# Nanobody variants against the toxin HigB-2

Target, HigB-2: MHFIETSVFTRRIVELLSDDEYRELQAYLFNFPDAGKLIPGSGGLRKLRWSIAGTGRRGGVRVIYYWVVQQDIILFLFAFRKNERADLTPEQIRALRQVVEKEYP

Starting nanobody, numbered sequentially along the chain: QLQLQESGPGLVKPSETLSLTCTVSGGSILRVYDLLGWIRQPPGKGLEWIGHIDGDRRTNYEPSLENRVTISVDTSKNQFSLKLSSVTAADTAVYYCARLDFDKNSDHRGQGTLVTVSS

Here is the predicted structure of the unmutated complex.
Amino acid sequence: MHFIETSVFTRRIVELLSDDEYRELQAYLFNFPDAGKLIPGSGGLRKLRWSIAGTGRRGGVRVIYYWVVQQDIILFLFAFRKNERADLTPEQIRALRQVVEKEYP
Amino acid sequence: QLQLQESGPGLVKPSETLSLTCTVSGGSILRVYDLLGWIRQPPGKGLEWIGHIDGDRRTNYEPSLENRVTISVDTSKNQFSLKLSSVTAADTAVYYCARLDFDKNSDHRGQGTLVTVSS
Repeated sequence: MHFIETSVFTRRIVELLSDDEYRELQAYLFNFPDAGKLIPGSGGLRKLRWSIAGTGRRGGVRVIYYWVVQQDIILFLFAFRKNERADLTPEQIRALRQVVEKEYP
Repeated sequence: QLQLQESGPGLVKPSETLSLTCTVSGGSILRVYDLLGWIRQPPGKGLEWIGHIDGDRRTNYEPSLENRVTISVDTSKNQFSLKLSSVTAADTAVYYCARLDFDKNSDHRGQGTLVTVSS
């Protein structure tokens, strides 16, 4: 399985997770690539709720990704902290979908 | 106070290149979590995404338009642009520029400019 990141994901994930926590997320999706729920109307984007254990943290991280089943690729699109913002706007979802359509038409 | 304004010719001849500029005021262009994009709405139809450019200058275009579209940024002028080559009447639409702020979930769109493709 290969993991690929968008620029917006790369910049956000280093703010949200330690390197070890990010490797745990990758290991989880290696074993359960369909664990994220399909986002309605997104053309196959998935949202994974990822819990972070730690002092003073109560909210989890939301990870937006696309699973390329035939090539065994996880494309990480974006991540955000649940308690800091609402879900992505329709425009933001469409923009992330264009990344998928460019790479895996 | 962030504002986006489209500018460019409202009439373009078939086979020529449609060229629009979006000027951003009230804030910096290409911040870390920003995508800059172009959207259009043909008469009587819904919004169609054209494409976007990120802070690393990576572009992503609608597949059906990919061979005709270029989006670019001029940070010195706080502007980004759209070029759509080989236009036909099917490219007649209201064109909007947009800034998608993934950090604050705060998207901004210009007021739109009508571009008519006519001989």

All structures and outcomes here are computed predictions, not laboratory measurements.

## Thr59→Asp and Phe102→His

The starting nanobody has no reliable placement on the target, so its contacts are unknown. What happens with aspartate for Thr59 in its CDR2 loop and histidine for Phe102 in CDR3?

The result is a predicted loss, and the start remains the incumbent, the best design so far. Placement is still uncertain, so contacts cannot explain the difference.

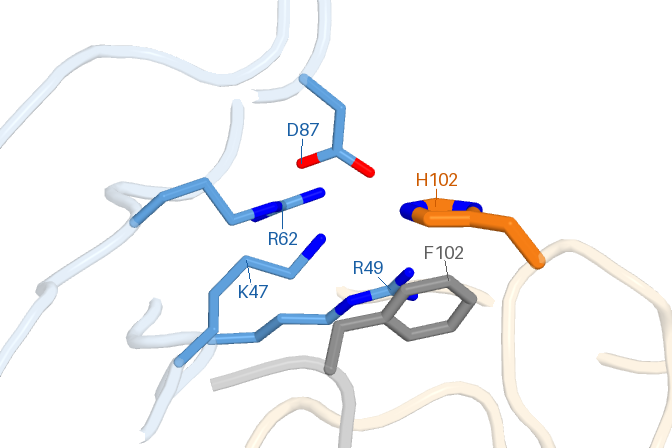
Phe102→His near target Lys47, Arg49, Arg62 and Asp87, with the old binder laid onto the new pose (old side chain gray, new orange, target residues blue). Dashes in these pictures mark polar contacts in a single prediction; some don't hold up in repeat predictions, and the text doesn't count them.

## Phe102→Pro and Asp107→His

With contacts still unknown, how does CDR3 fare with proline for Phe102 and histidine for Asp107?

The pair is predicted to be damaging. Neither this design nor the incumbent docks convincingly, which leaves the cause open.

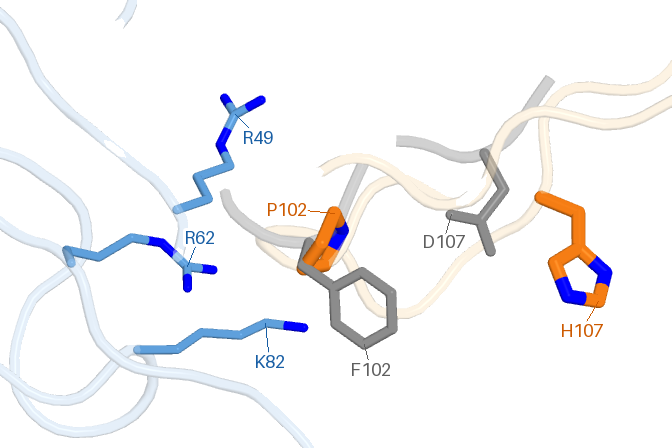
Phe102→Pro and Asp107→His near target Arg49, Arg62 and Lys82, with the old binder laid onto the new pose.

## Asn60→Tyr and Asp107→Thr

Neither Asn60 in CDR2 nor Asp107 in CDR3 has a known partner. What do tyrosine and threonine bring in their places?

They bring a predicted gain, and both are carried forward. The nanobody now has a defined placement. Its Tyr60 rests against Gln98, Val99 and Lys102 on a target helix, while its Thr107 hydrogen-bonds to target Thr89 and touches Glu91. A broad ring plausibly covers the helix's nonpolar atoms better than asparagine, though neither replacement is tested alone.

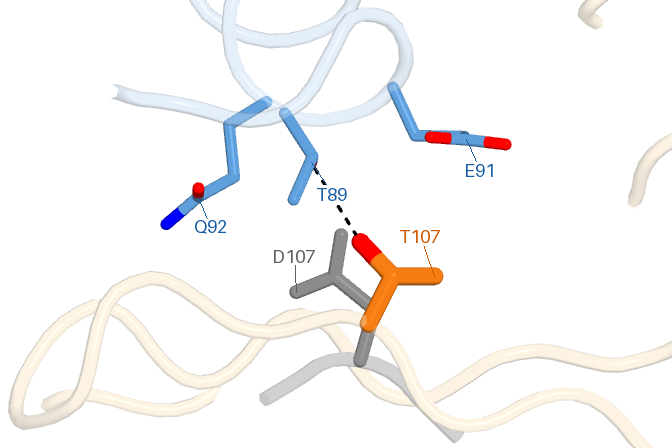
Asp107→Thr beside target Thr89, Glu91 and Gln92.

## Tyr33→His, His52→Ile and Phe102→Trp

In CDR1, Tyr33 touches target Val8 and Arg11 and hydrogen-bonds to Glu15. In CDR2, His52 touches target Ala95 and hydrogen-bonds to Gln98. Binder Phe102 nestles among target Phe78, Leu88, Gln92 and Leu96, its backbone bonding to Arg12. How do histidine, isoleucine and tryptophan compare?

A large predicted loss follows, and the placement becomes unreliable. Lost hydrogen bonds or crowding by tryptophan could be responsible.

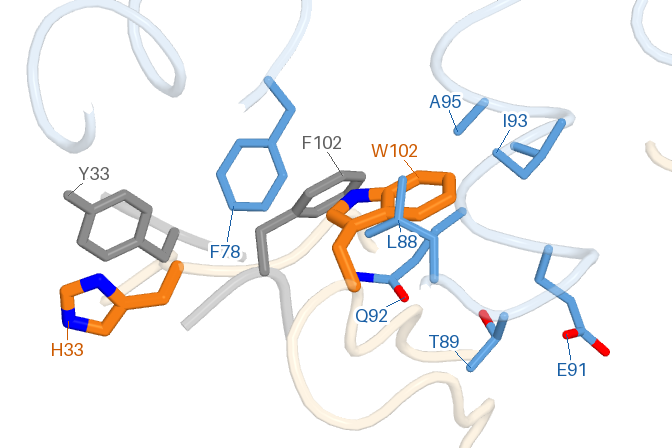
Phe102→Trp and Tyr33→His, laid onto the earlier design's pose, with target residues including Phe78, Leu88 and Gln92.

## His52→Leu, Tyr60→Gln and Phe102→Val

Binder His52 and Tyr60 cover the target helix from Ala95 to Lys102, and binder Phe102 meets the patch around target Phe78. What if leucine, glutamine and valine replace these rings?

This is predicted to be severely damaging. No dependable complex emerges, perhaps because packing is reduced at several places at once.

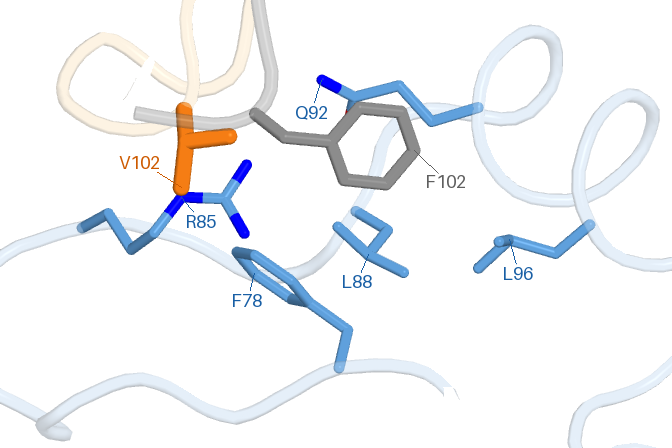
Phe102→Val among target Phe78, Arg85, Leu88, Gln92 and Leu96.

## Val32→Glu, Tyr33→Asp and Thr107→His

Binder Val32 and Tyr33 both lean on target Arg11, and binder Thr107 bonds to target Thr89. What comes of two acids in CDR1 and histidine at 107?

The predicted loss is large, and docking is uncertain. Acids might seem suited to the target's arginines, but Asp33 gives up the ring and may be repelled by target Glu15.

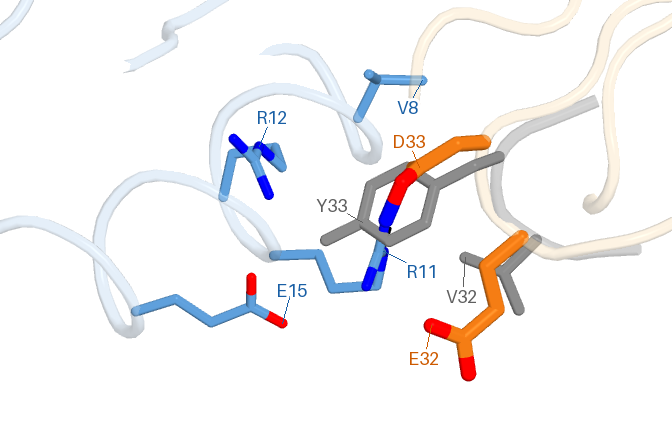
Tyr33→Asp and Val32→Glu beside target Val8, Arg11, Arg12 and Glu15.

## Asp103→Thr and Thr107→Asp

In CDR3, Asp103 forms a salt bridge with target Arg12 and a backbone hydrogen bond to Arg85, while binder Thr107 contacts target Thr89 and Glu91. What if the two trade side chains?

The trade is a predicted loss. Binder Thr103 only grazes target Arg85. Binder Asp107 bonds to target Thr89 and Gln92 but sits near the like-charged Glu91. Binder Asn105 also loses its hold on target Ala86 and Leu88, suggesting that this version of the loop is less well seated.

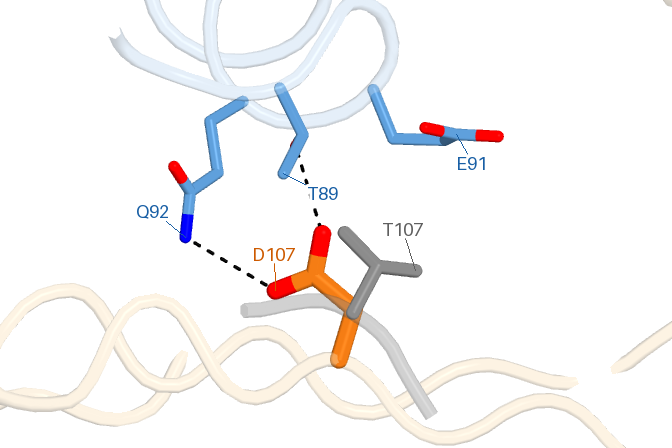
Thr107→Asp beside target Thr89, Glu91 and Gln92.

## His52→Tyr, Asp56→Leu and Thr59→Ile

Binder His52 bonds to target Gln98, Asp56 brushes target Ser7, and the Thr59 backbone bonds to target Lys102. How does CDR2 fare with tyrosine, leucine and isoleucine instead?

The combination is predicted to be highly damaging, leaving no trustworthy placement. Tyrosine may be too long for histidine's place against the helix, but the other replacements could matter as much.

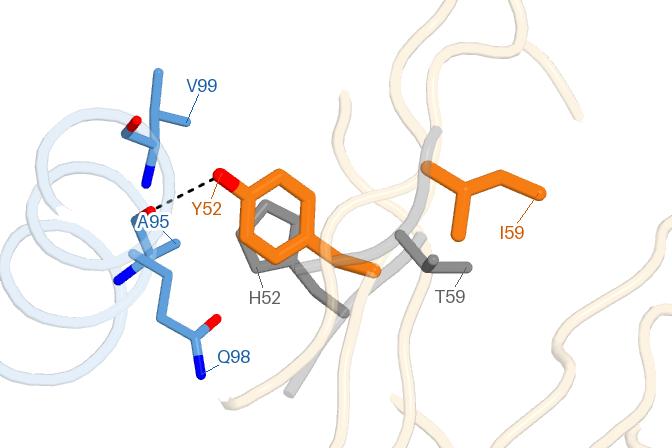
His52→Tyr and Thr59→Ile near target Ala95, Gln98 and Val99.

## Asp101→Gln and Thr107→Ser

The backbone of binder Asp101 bonds to target Gln92, and binder Thr107 meets target Thr89 and Glu91. What do glutamine and serine do here?

They produce a large predicted loss, with no credible docking to explain it. Aspartate might help shape CDR3, and serine lacks a methyl group that may contribute to packing.

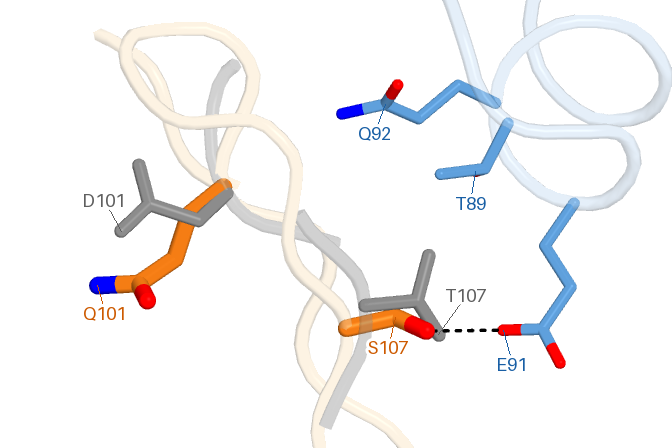
Thr107→Ser and Asp101→Gln near target Thr89, Glu91 and Gln92.

## Phe102→Leu, Lys104→Ser and Thr107→Asp

Binder Phe102 occupies the patch around target Phe78, Lys104 hardly reaches target Arg85, and Thr107 bonds to target Thr89. What follows from leucine, serine and aspartate at these positions?

Together they are predicted to be advantageous, making this design the incumbent. Binder Leu102 fits against target Val8, Phe78 and Gln92. The Leu102 and Ser104 backbones bond to target Arg85, the latter also to Gln92. Binder Asp107 bonds to target Thr89 and Gln92, despite nearby Glu91.

Elsewhere in the binder, Asp56 gains a salt bridge with target Arg11, and Asn105 trades contact with target Leu88 for a bond to the Asp87 backbone. Binder Tyr33 lets go of target Arg11 and Glu15. Smaller side chains may let CDR3 settle into a better hydrogen-bonding arrangement, but the credit belongs to the set.

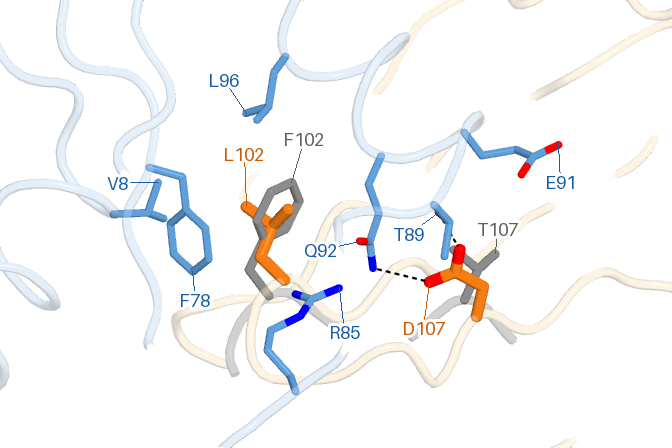
Phe102→Leu and Thr107→Asp with target residues including Val8, Phe78, Arg85, Thr89 and Gln92.

## Leu100→Val, Leu102→Phe and Asn105→Pro

Binder Leu100 lies against target Glu91 and Gln92, Leu102 touches target Val8 and Phe78, and Asn105 bonds to the target backbone at Ala86 and Asp87. How do valine, phenylalanine and proline serve?

The design suffers a large predicted loss and cannot be placed reliably. Proline cannot reproduce asparagine's hydrogen bonds and may distort CDR3, one possible cause among several.

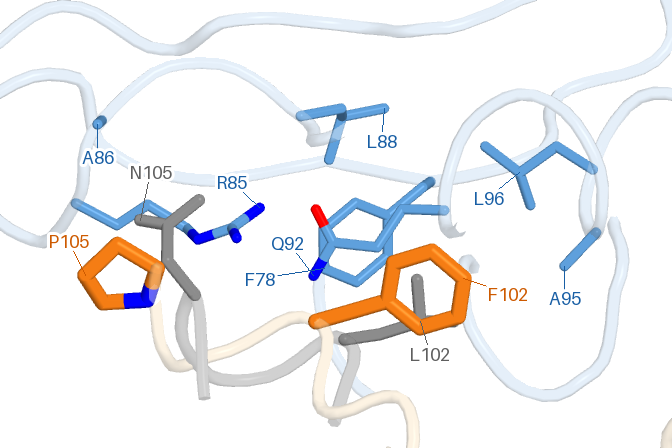
Leu102→Phe and Asn105→Pro with target residues including Phe78, Arg85, Ala86 and Leu88.

## Tyr33→Asp, Leu102→Phe and Asn105→Asp

Binder Tyr33 and Leu102 share target Val8 and Phe78, while binder Asn105 holds the target loop at Ala86 and Asp87. What about aspartates at 33 and 105, with phenylalanine at 102?

These are predicted to be very damaging, and the placement is unresolved. Aspartate probably fits the nonpolar patch poorly, and it lacks asparagine's hydrogen-bond donor.

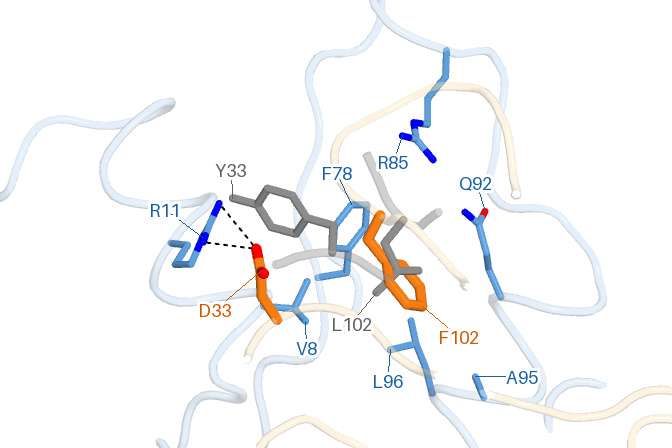
Leu102→Phe and Tyr33→Asp with target residues including Val8, Arg11, Phe78 and Gln92.

## Arg31→Gly, Gly55→Ala and Asp103→Thr

Arg31 in CDR1 and Gly55 in CDR2 have no lasting target partner, whereas binder Asp103 pairs with target Arg12. What is the effect of glycine, alanine and threonine?

A predicted gain makes this the new incumbent. Binder Gly31 and Ala55 still make no consistent contact, and Thr103 gives up the salt bridge, only skimming target Phe78, Glu84 and Arg85. However, binder Tyr33 regains target Arg11 and hydrogen-bonds to Glu15 and the Arg12 backbone. Better seating of CDR1 may outweigh the lost charge pair, though which replacement causes it is unclear.

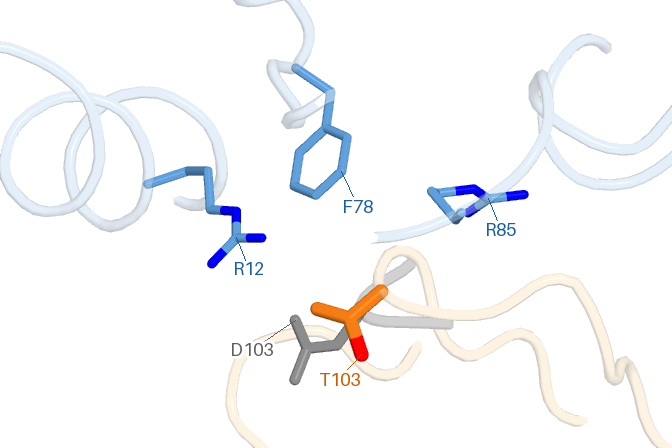
Asp103→Thr near target Arg12, Phe78 and Arg85.

## Leu102→Phe, Ser104→Lys and Asn105→Asp

Binder Leu102 and Ser104 bond through their backbones to target Arg85, and binder Asn105 holds target Ala86 and Asp87. How do phenylalanine, lysine and aspartate perform?

They give a large predicted loss. The bonds from 102 and 104 persist, but binder Asp105 forms a salt bridge with target Arg85 in place of asparagine's contacts. Neither Phe102 nor Tyr33 of the binder now rests on target Val8. The new charge pair apparently cannot offset these changes.

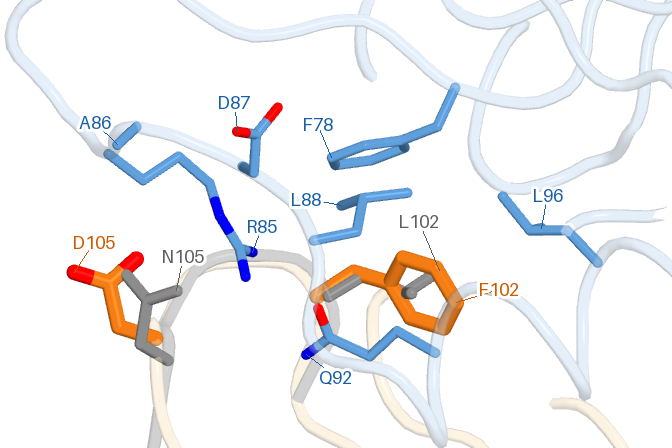
Leu102→Phe and Asn105→Asp with target residues including Phe78, Arg85, Ala86 and Asp87.

## Leu35→Phe, Ala55→Gly and Leu102→Phe

In CDR1, Leu35 just reaches target Ala95. Binder Ala55 has no regular partner, and Leu102 touches target Val8, Phe78 and Gln92. What do two phenylalanines and glycine at 55 achieve?

The set is predicted to be strongly damaging. Binder Phe35 meets target Val8, Ala95 and Leu96, while Phe102 leaves target Val8 and reaches Leu88 and Leu96. These added contacts do not explain the loss, although two rings might crowd the patch.

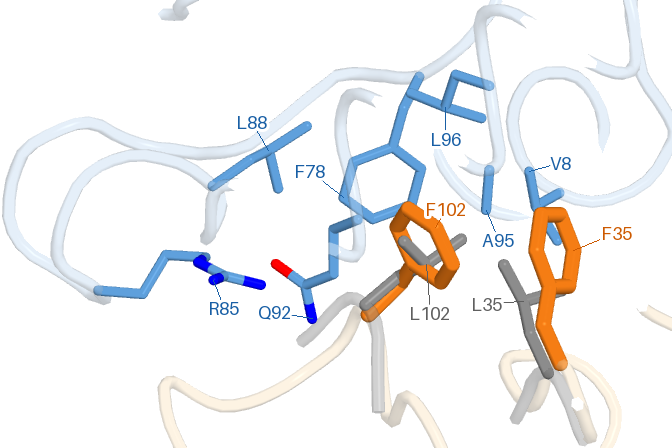
Leu102→Phe and Leu35→Phe with target residues including Val8, Phe78, Ala95 and Leu96.

## His52→Val, Tyr60→Trp and Asn105→Glu

Binder His52 bonds to target Gln98, Tyr60 lies along the same helix, and Asn105 grips the target loop. What changes with valine, tryptophan and glutamate?

The outcome is a large predicted loss. Binder Trp60 keeps tyrosine's partners, but Val52 retains only target Ala95, and Glu105 shifts to target Arg85. Framework Glu62 exchanges its salt bridge with target Arg94 for a backbone bond to Gln98. The missing polar contacts are a likely cost.

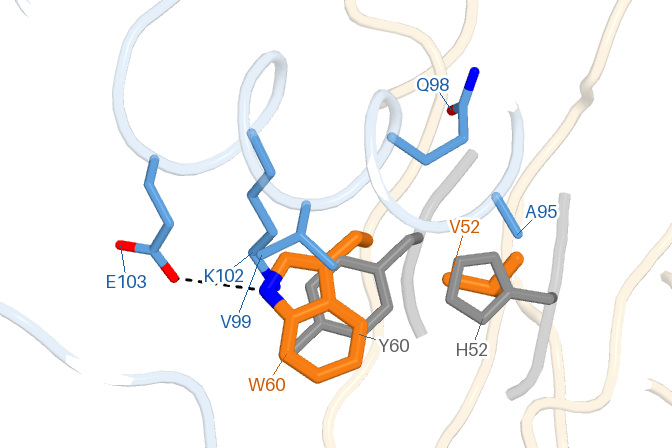
Tyr60→Trp and His52→Val along target Ala95, Gln98, Val99, Lys102 and Glu103.

## Asp34→Gln, Leu102→Phe and Asn105→Ser

In CDR1, Asp34 makes no sustained contact. Binder Leu102 touches target Val8 and Phe78, and Asn105 bonds to the target loop. How do glutamine, phenylalanine and serine fare?

They are predicted to be severely damaging. Binder Gln34 finds no stable partner, Phe102 again leaves target Val8, and Ser105 merely brushes the target loop. Serine may be too short to make asparagine's bonds.

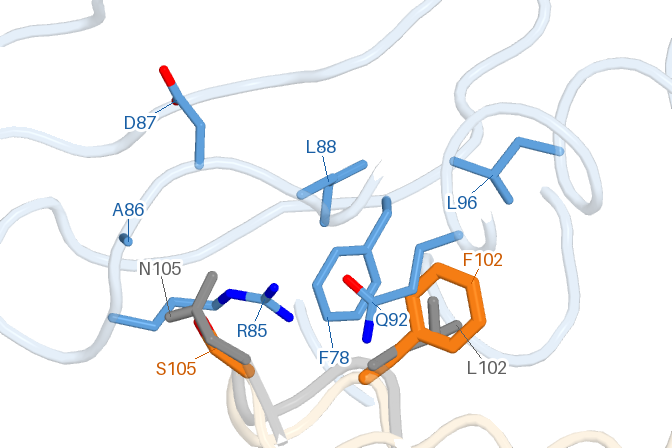
Leu102→Phe and Asn105→Ser with target residues including Phe78, Ala86, Asp87 and Leu96.

## Val32→Asp, Tyr60→His and Asp101→Tyr

Binder Val32 touches target Arg11, Tyr60 covers target Gln98, Val99 and Lys102, and the Asp101 backbone bonds to target Gln92. What results from aspartate, histidine and tyrosine?

The predicted loss is large. All three positions keep their partners, and Asp32 adds a backbone bond to target Arg11. The harm may be indirect: binder Glu62 loses its salt bridge with target Arg94, and binder Asn105 no longer presses against target Ala86.

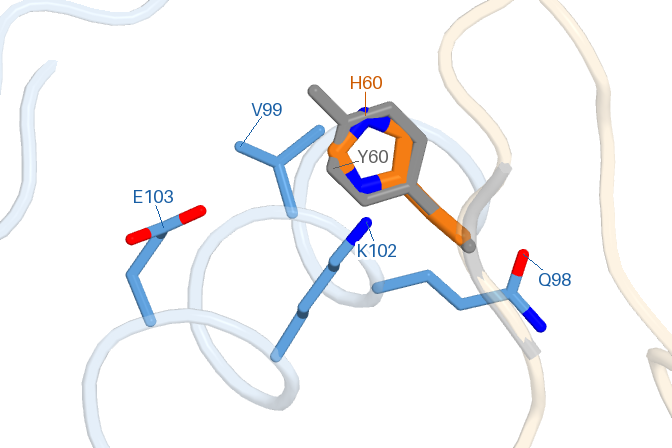
Tyr60→His beside target Gln98, Val99, Lys102 and Glu103.

## What HigB-2 wants from a binder

The best design carries Arg31→Gly, Gly55→Ala, Asn60→Tyr, Phe102→Leu, Asp103→Thr and Lys104→Ser, with position 107 back at aspartate. It shows a large predicted gain over the start and a confidently modelled interface.

Its sequence: QLQLQESGPGLVKPSETLSLTCTVSGGSILGVYDLLGWIRQPPGKGLEWIGHIDADRRTYYEPSLENRVTISVDTSKNQFSLKLSSVTAADTAVYYCARLDLTSNSDHRGQGTLVTVSS

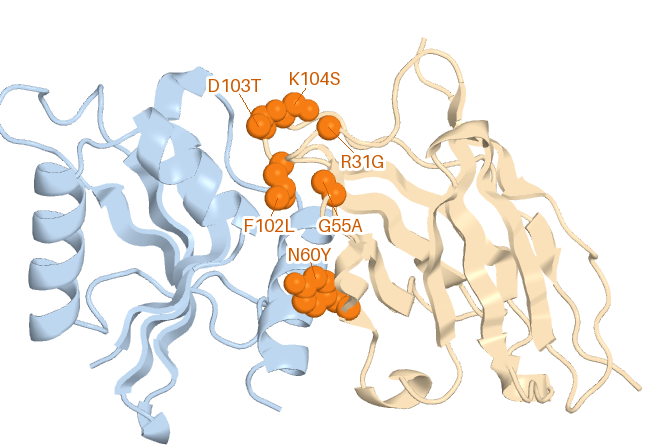
The whole final complex, with the target pale blue, the binder pale orange and side chains that differ from the start as orange spheres.

In CDR3, the predictions favor a medium-sized nonpolar side chain, Leu102, against target Val8 and Phe78, and a neutral amide, Asn105, bonding to the target backbone at Ala86 and Asp87. Target Gln92 is a hub, met by binder Leu100, Leu102, Asp107 and the backbones of Asp101 and Ser104. Position 107 suits a hydrogen-bond partner for target Thr89. Context matters: Thr103 and Asp107 give a predicted loss together in one background, yet both belong to the best design.

Elsewhere, the predictions favor Val32 and the ring and hydroxyl of Tyr33 against the target helix spanning Val8 to Glu15, with Asp56 pairing with target Arg11. Along the target's Glu91 to Lys102 stretch, they favor a compact hydrogen-bonding His52 and an aromatic Tyr60, supported by framework Trp49, Glu62 and Pro63.

The predictions disfavor acids at binder positions 32 and 33, replacing His52, Asp101 or Asn105, and restoring Phe102 to the revised CDR3. Each is tested only alongside other replacements, so these are patterns rather than isolated effects. Extra bulk or a new salt bridge does not guarantee a predicted gain; preserving the fit and the hydrogen bonds appears to matter more.